A phenylalanine stood in the middle of the site, presenting its ring from a largely nonpolar helical face of the target, a putative bacterial pterin-4-alpha-carbinolamine dehydratase. The binder was an 82-residue miniprotein. All structures here were modelled, and every gain or loss in binding came from computation, not experiment.

Target sequence: MQLTEEQINELLRGHPDWARNGDGIERTFEFGSFVAAFGFMSSVALISENLFHHPEWRNVYGTVQIRITDHDAGGISTNDLAWIERVDALL

Starting binder sequence: FELTPGLSEEEKKEEVAEAIDAGADVVLDNGLDYEALRRFAIDTFLEMEILTEEEIDEMLDEALRKYLRKLRRRGGKPRFRR

The predicted pose of the binder on its target:
Amino acid sequence: MQLTEEQINELLRGHPDWARNGDGIERTFEFGSFVAAFGFMSSVALISENLFHHPEWRNVYGTVQIRITDHDAGGISTNDLAWIERVDALL
Amino acid sequence: FELTPGLSEEEKKEEVAEAIDAGADVVLDNGLDYEALRRFAIDTFLEMEILTEEEIDEMLDEALRKYLRKLRRRGGKPRFRR
Repeated sequence: MQLTEEQINELLRGHPDWARNGDGIERTFEFGSFVAAFGFMSSVALISENLFHHPEWRNVYGTVQIRITDHDAGGISTNDLAWIERVDALL
Repeated sequence: FELTPGLSEEEKKEEVAEAIDAGADVVLDNGLDYEALRRFAIDTFLEMEILTEEEIDEMLDEALRKYLRKLRRRGGKPRFRR
């Protein structure tokens, strides 16, 4: 279910490392190596499969750039919140 | 996905093995599906054209054995329990 603007603001306050960009939420992760980045991305990939909700992402060495949105809802939704909560719990 | 720059072919293979070890640790510590990790790792590393699927599978099998050996030494449990 798509979030209201107020609900999105609450989401961002509760998850301060994530930032809104348009109809999605983004975060860039910096790891000390590709090895550490891959370990993180492995967990994220498996969480995404479990939730059937997948980010757009890019990895270069130790950097992982992630963007998540709910294309079916047409914007940021409760699915994005659930996904972000699972991913933040890994950290 | 891009490995650390400037690696020799052997160093690239070593980095992949280390990455698979790291992925196994995190996936198993979080109670996630190891066979899903296997598929993810194969898709990722086959695209780089430095290893065969069989070589990647063996790295995944070794990482699992290594994880289970470490778990027995610690007497510990995975982070997620049923």

That central residue, the target's Phe38, was flanked by Phe34, Val35 and Met41, with Ser42 and Leu46 farther along. The binder laid its first two helices over this face and ran its N-terminal loop beside the target's Asn59, Val60 and Tyr61. Each mutant was made from the baseline, the best design up to that point, and compared with it.

## Phenylalanine at position 20

I20F underperformed the baseline in silico. Ile20, in the binder's first helix, had only grazed the target's Phe38. A phenylalanine might have paired with that ring, but the mutant could not be placed reliably on the target. The rigid side chain may have been too bulky for the space.

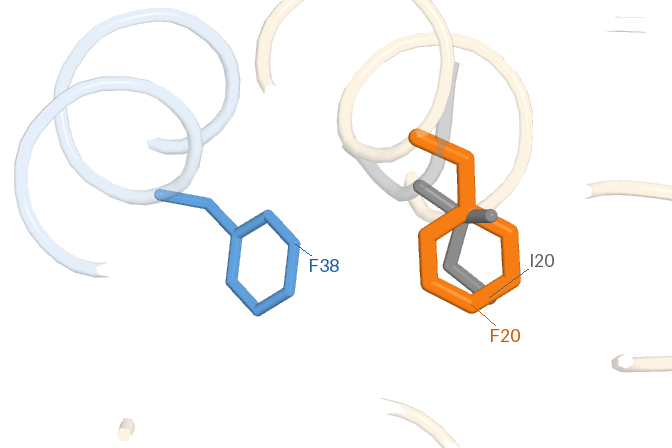
I20F beside the target's Phe38, with the old side chain in gray, the new one in orange and the target in blue. The close-ups each come from a single predicted structure, whose polar contacts are dashed; the text counts only contacts that most of the models share.

## Serine at position 23

G23S left predicted affinity essentially unchanged and was not kept. Gly23, in the first helix, had brushed the target's Gly39 and Ser42; serine met Phe38 and hydrogen-bonded to Ser42. The binder's Glu2 gained a backbone hydrogen bond to the target's Asn59, while its Val27 lost touch with Ser42. Gains and losses may have cancelled.

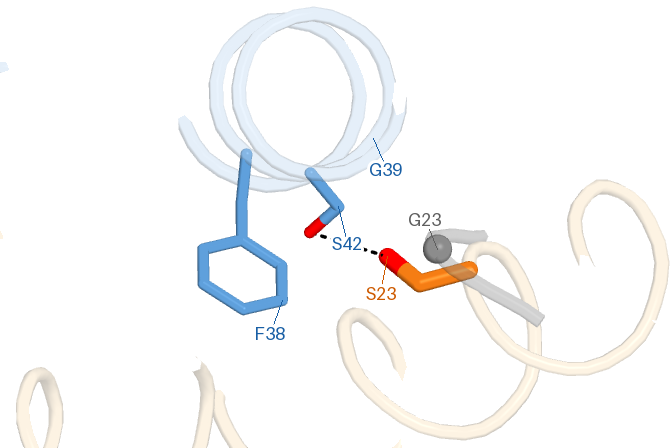
G23S with the target's Phe38, Gly39 and Ser42.

## Lysine at position 20

With I20K, predicted affinity fell steeply. Isoleucine's light contact with the target's Phe38 gave way to a model with no dependable binding arrangement. Burying a charge near this nonpolar surface would be costly, and the aromatic and charged replacements together suggested a position suited to a compact aliphatic residue.

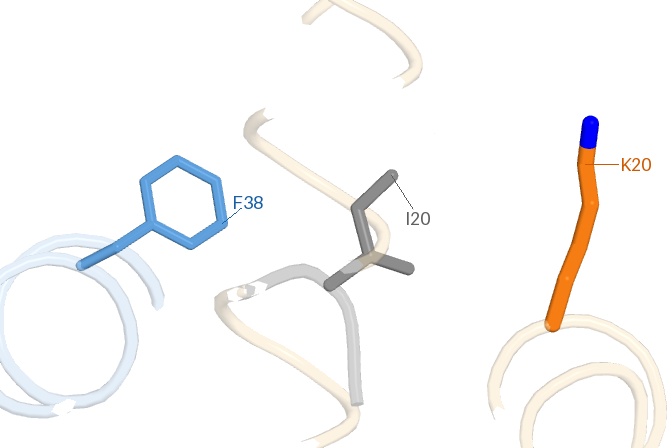
I20K near the target's Phe38, with the mutant laid onto the baseline's pose.

## Methionine at position 1

F1M outperformed the baseline in silico and replaced it. At the tip of the binder's N-terminal loop, Phe1 had rested against the target's Met41 and Asn59. Methionine kept those partners and also reached Phe34 and Phe38. Its flexible, nonpolar chain probably settled among them more easily than a stiff ring did.

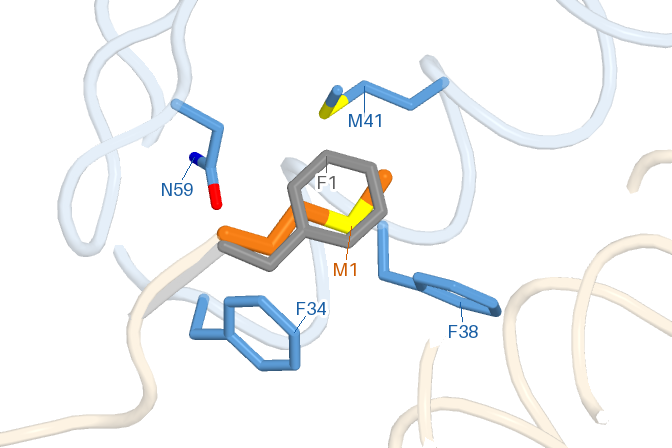
F1M among the target's Phe34, Phe38, Met41 and Asn59.

## Glutamine at position 36

Predicted affinity rose with A36Q, which joined Met1 in the baseline. Alanine and glutamine both lay against the target's Leu46 from the binder's second helix, and the binder's Ala19 lost its contact with the target's Val35. These contacts did not explain the gain, although glutamine plausibly suited a spot where leucine bordered the target's polar Glu49 and Asn50.

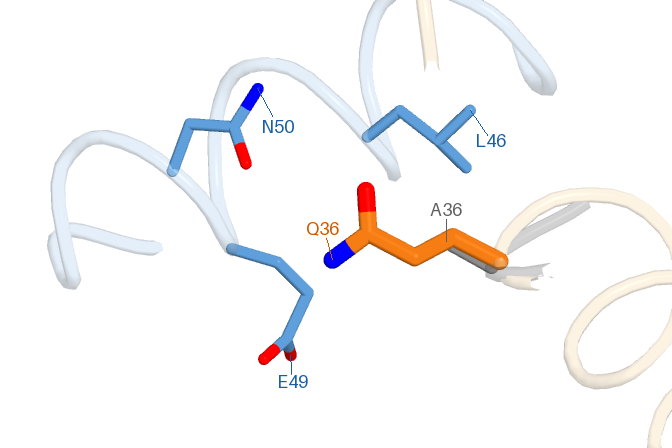
A36Q with the target's Leu46, Glu49 and Asn50.

## Tyrosine at 37 and arginine at 58

The double mutant L37Y/E58R outperformed the baseline in silico, and both edits were carried forward. In the second helix, Leu37 had only skimmed the target's Ser42 and Leu46, whereas tyrosine pressed against Phe38 and Ser42. The binder's Gln36 now hydrogen-bonded to the target's Asn50, and its Ala19 regained Val35. Position 58, in the third helix, had no lasting target contact as either residue. A ring filling space beside Phe38 was a plausible explanation, but neither edit was tested alone.

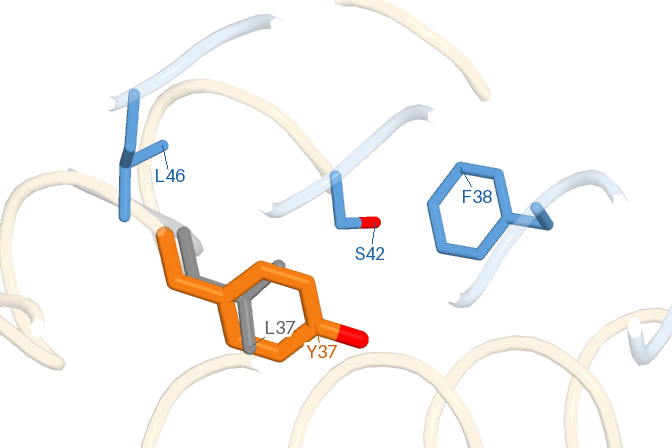
L37Y with the target's Phe38, Ser42 and Leu46.

## Proline at 3 and serine at 30

L3P/N30S brought a large fall in predicted affinity. In the N-terminal loop, proline still met the target's Phe34, as Leu3 had. In the first helix, Asn30 had leaned on the target's Leu90, but the shorter serine hardly reached Leu90 or Ser43. The binder's Met1 picked up Phe34, a contact the baseline no longer had, and its Glu2 formed a backbone-to-backbone hydrogen bond with the target's Asn59. A constrained loop or weaker packing at Leu90 could have outweighed these additions.

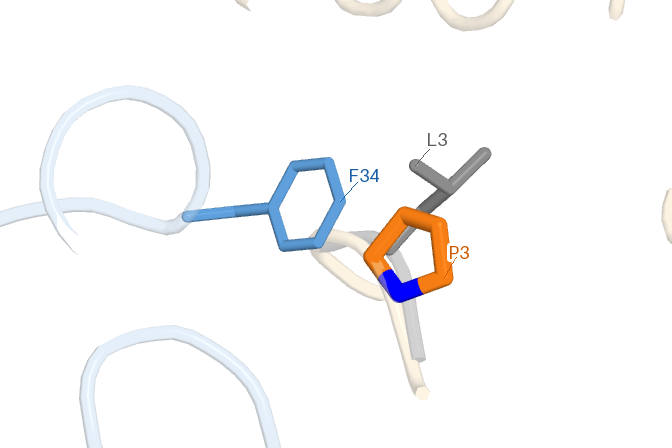
L3P against the target's Phe34.

## Tryptophan at position 18

E18W underperformed in silico. Glu18, in the first helix, had touched the target's Val35, and tryptophan did the same without finding another partner. The contacts did not account for the decline; possibly much of the indole remained in solvent, where glutamate was better suited.

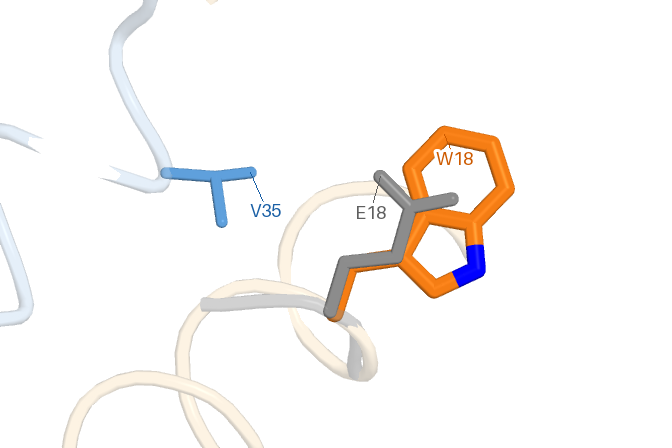
E18W beside the target's Val35.

## Tyrosine at 2 and histidine at 27

Predicted affinity dropped sharply for E2Y/V27H. Tyrosine preserved Glu2's backbone pairing with the target's Tyr61 and lay against Val60 and Tyr61, but the hydrogen bond to Asn59 disappeared. In the first helix, histidine kept Val27's contact with the target's Ser42 and gave up Leu46.

Nearby, the binder's Val26 left the target's Gly39, its Leu32 left Ser43, and its Asn30 moved from Leu90 to Leu46; its Met1 gained Phe34. The cluster of losses suggested that a larger, polar ring had unseated the helix end, though the two edits could not be separated.

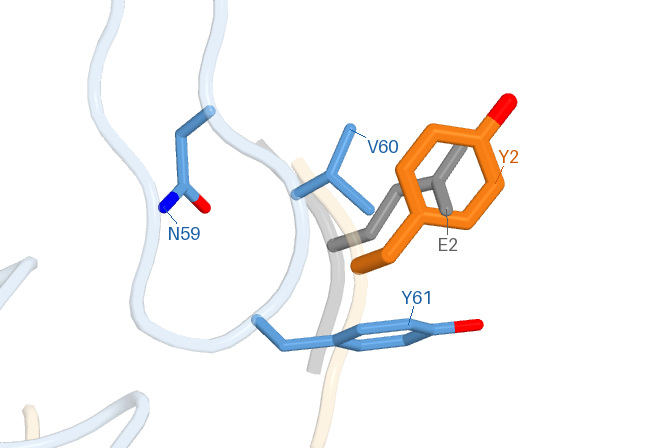
E2Y alongside the target's Asn59, Val60 and Tyr61.

## Phenylalanine at 3 and isoleucine at 45

L3F/F45I underperformed in silico by a wide margin. Leu3 had covered the target's Phe34, whereas phenylalanine merely brushed Tyr61. The binder's Phe45, in the second helix, had spanned the target's Phe34 and Phe38; isoleucine reached only Phe38. Both edits thus withdrew from Phe34, a likely source of the loss even though the binder's Met1 gained contact with that ring.

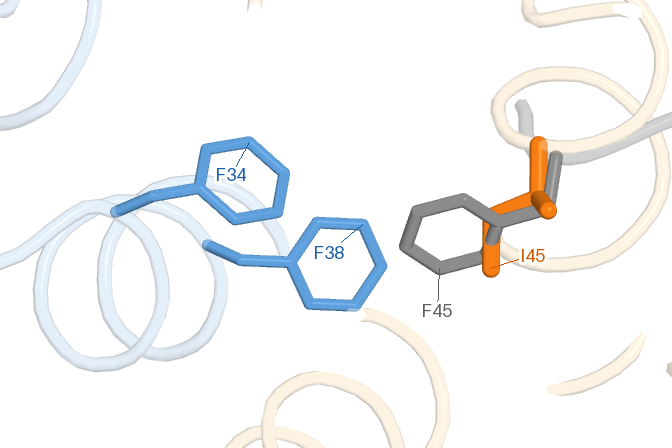
F45I with the target's Phe34 and Phe38.

## Tyrosine at position 32

L32Y performed on a par with the baseline in silico and was set aside. In the loop between the first two helices, Leu32 had contacted the target's Ser43 and Leu46. Tyrosine retained Leu46 and hydrogen-bonded to Arg86, while the binder's Glu2 paired backbones with the target's Asn59. However, the binder's Val26, Asn30 and Gln36 lost the target's Gly39, Leu90 and Leu46, respectively. New polar bonds seemed to come at the price of packing.

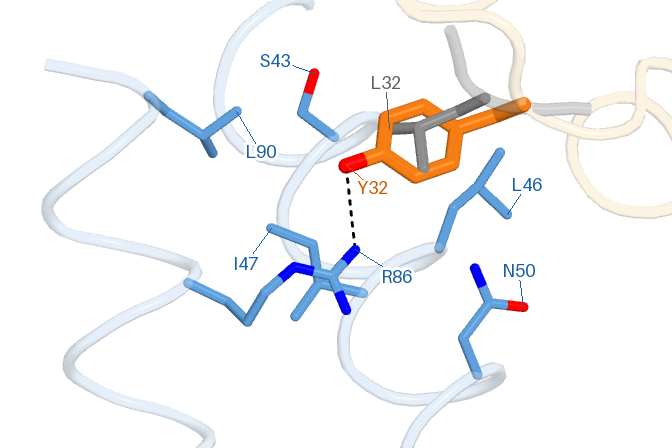
L32Y with the target's Ser43, Leu46, Arg86 and Leu90.

## Glutamate at position 57

Predicted affinity held steady with D57E, and the baseline stayed. Neither acid engaged the target from the binder's third helix, so an extra methylene with the same charge had little to act on.

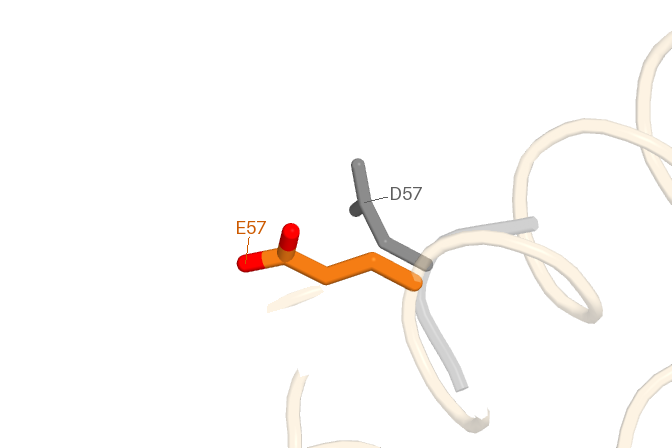
D57E, with no target residue close enough to be drawn.

## Alanine at position 25

D25A made no appreciable difference to predicted affinity and was not retained. Although it lay in the first helix, this position had no persistent target contact before or after, and its charge appeared dispensable.

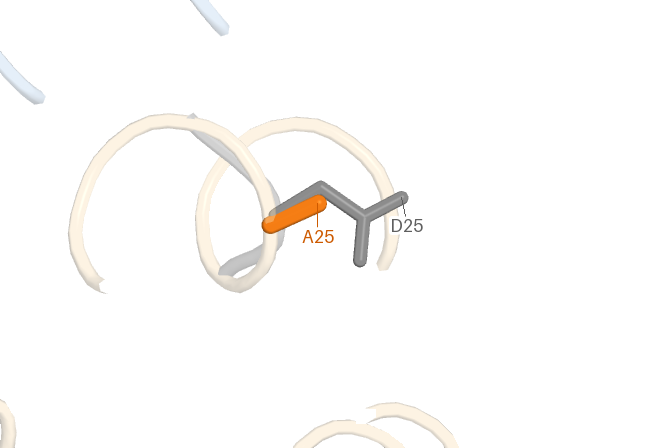
D25A, with no target residue near enough to show.

## Leucine at 19 and isoleucine at 32

For A19L/L32I, predicted affinity fell heavily. The binder's Ala19 had nestled among the target's Phe34, Val35 and Phe38, and its Leu32 had met Ser43 and Leu46. The mutant's position on the target was too uncertain to assign new contacts. Leucine could have overfilled alanine's tight niche, or isoleucine's branching could have disturbed the loop.

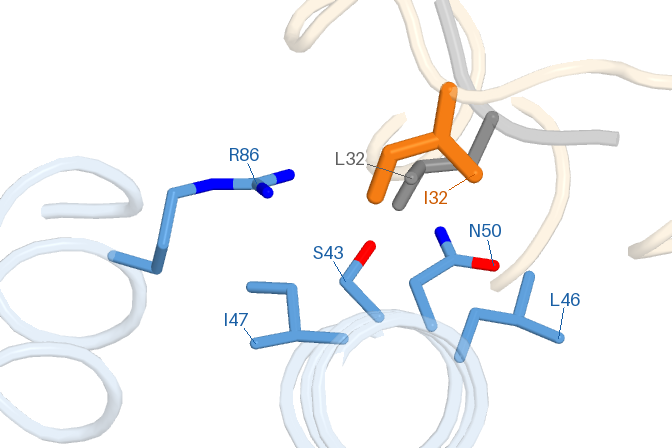
L32I near the target's Ser43, Leu46 and Ile47.

## Serine at position 33

D33S roughly matched the baseline in silico and was left behind. Aspartate and serine each made only glancing contact with the target's Leu46, suggesting that either small polar residue served in this binder loop.

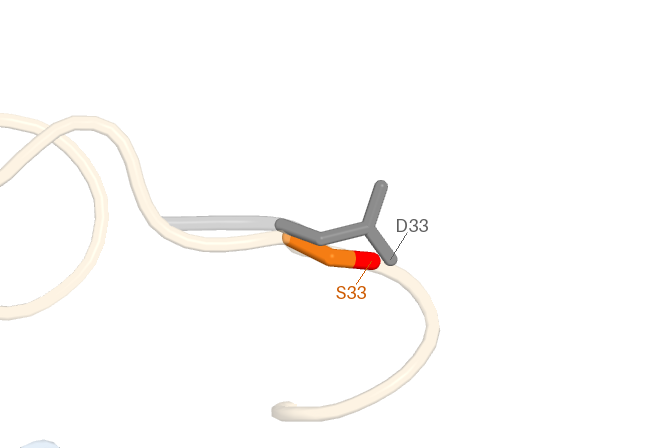
D33S, shown without target residues because none was close enough to draw.

## Serine at 15 and glutamate at 37

E15S/Y37E substantially underperformed in silico. Glu15, in the first helix, had lain against the target's Phe34, and the binder's Tyr37 against Phe38 and Ser42. No trustworthy complex emerged for the mutant. Shortening one side chain could have uncovered Phe34, while the other edit put a carboxylate where a ring had met nonpolar surface; either might have contributed.

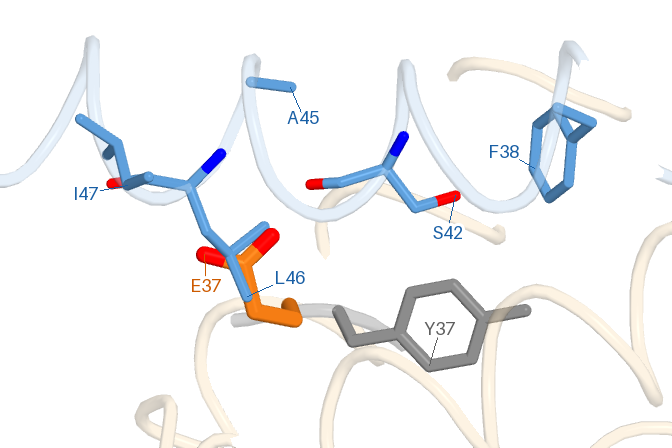
Y37E near the target's Phe38, Ser42 and Leu46, with the mutant laid onto the baseline's pose.

## Phenylalanine at 1 and alanine at 36

M1F/Q36A restored two starting residues, and predicted affinity fell markedly. Phenylalanine kept Met1's contacts with the target's Phe38 and Met41, added Phe34 and lost Asn59. Alanine still touched the target's Leu46 but could not make Gln36's hydrogen bond to Asn50. The result agreed with the earlier single edits, and showed that reaching the target's aromatic rings was not the whole story at position 1.

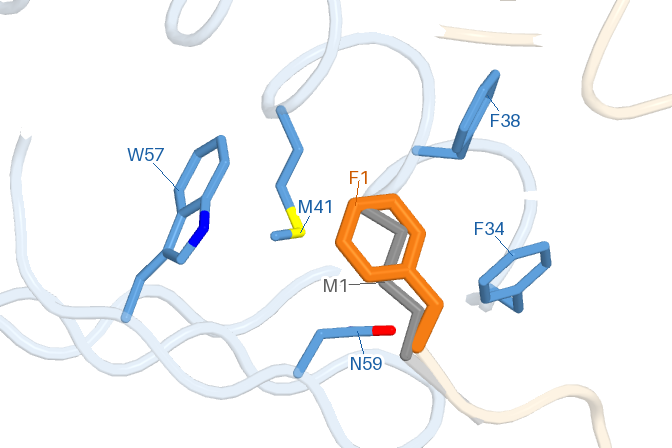
M1F among the target's Phe34, Phe38, Met41, Trp57 and Asn59.

## Phenylalanine at position 64

L64F had no clear effect on predicted affinity and was not adopted. Neither side chain maintained contact with the target from the third helix, so the added ring offered the interface nothing evident.

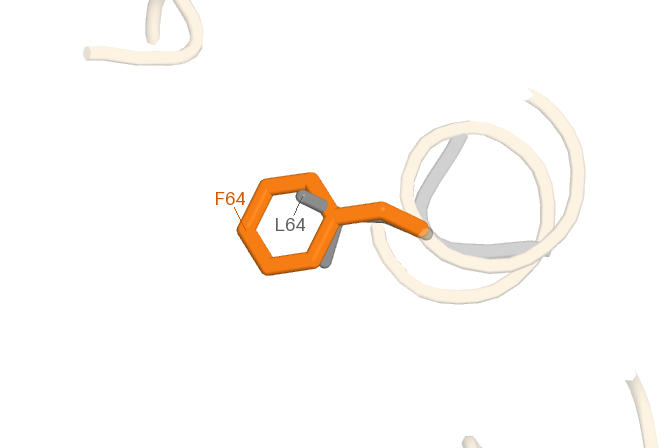
L64F, with no target residue within drawing range.

## What the predictions favored

The best design carried F1M/A36Q/L37Y/E58R. It far outperformed the starting binder in silico, and its interface was modelled with confidence.

Final binder sequence: MELTPGLSEEEKKEEVAEAIDAGADVVLDNGLDYEQYRRFAIDTFLEMEILTEEEIDRMLDEALRKYLRKLRRRGGKPRFRR

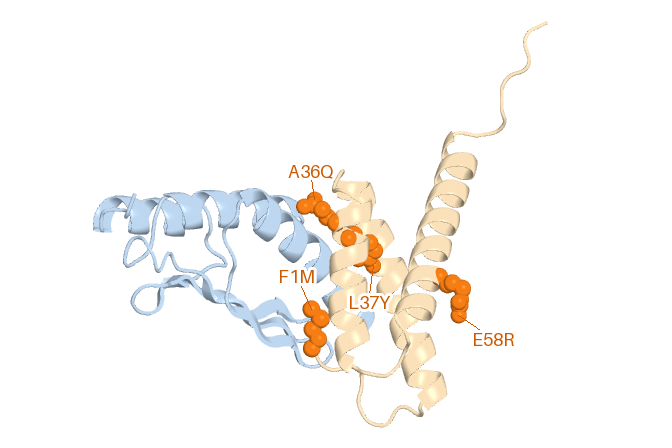
The final complex, with the target in pale blue, the binder in pale orange and the side chains changed from the start as orange spheres.

The predictions favored close, nonpolar coverage of the target's Phe34 and Phe38. The binder supplied it with flexible Met1, aliphatic Leu3, small Ala19 and aromatic Tyr37 and Phe45. Its Phe40, never varied, spanned the target's Phe38, Met41, Ser42, Ala45 and Trp57. Around the target's Leu46, the favored design placed aliphatic Val27 and Leu32, along with Gln36, long and polar enough to bond to the target's Asn50. At the other end, the binder's Glu2 made backbone hydrogen bonds to the target's Asn59 and Tyr61.

The predictions disfavored a ring or a lysine at binder position 20 and tryptophan at 18. Paired edits warned, less specifically, against enlarging Ala19, putting charge at 37, disturbing Val27 or Asn30, and uncovering the target's Phe34. Hydrogen bonds gained at the expense of packing brought no predicted benefit, nor did single edits away from the interface.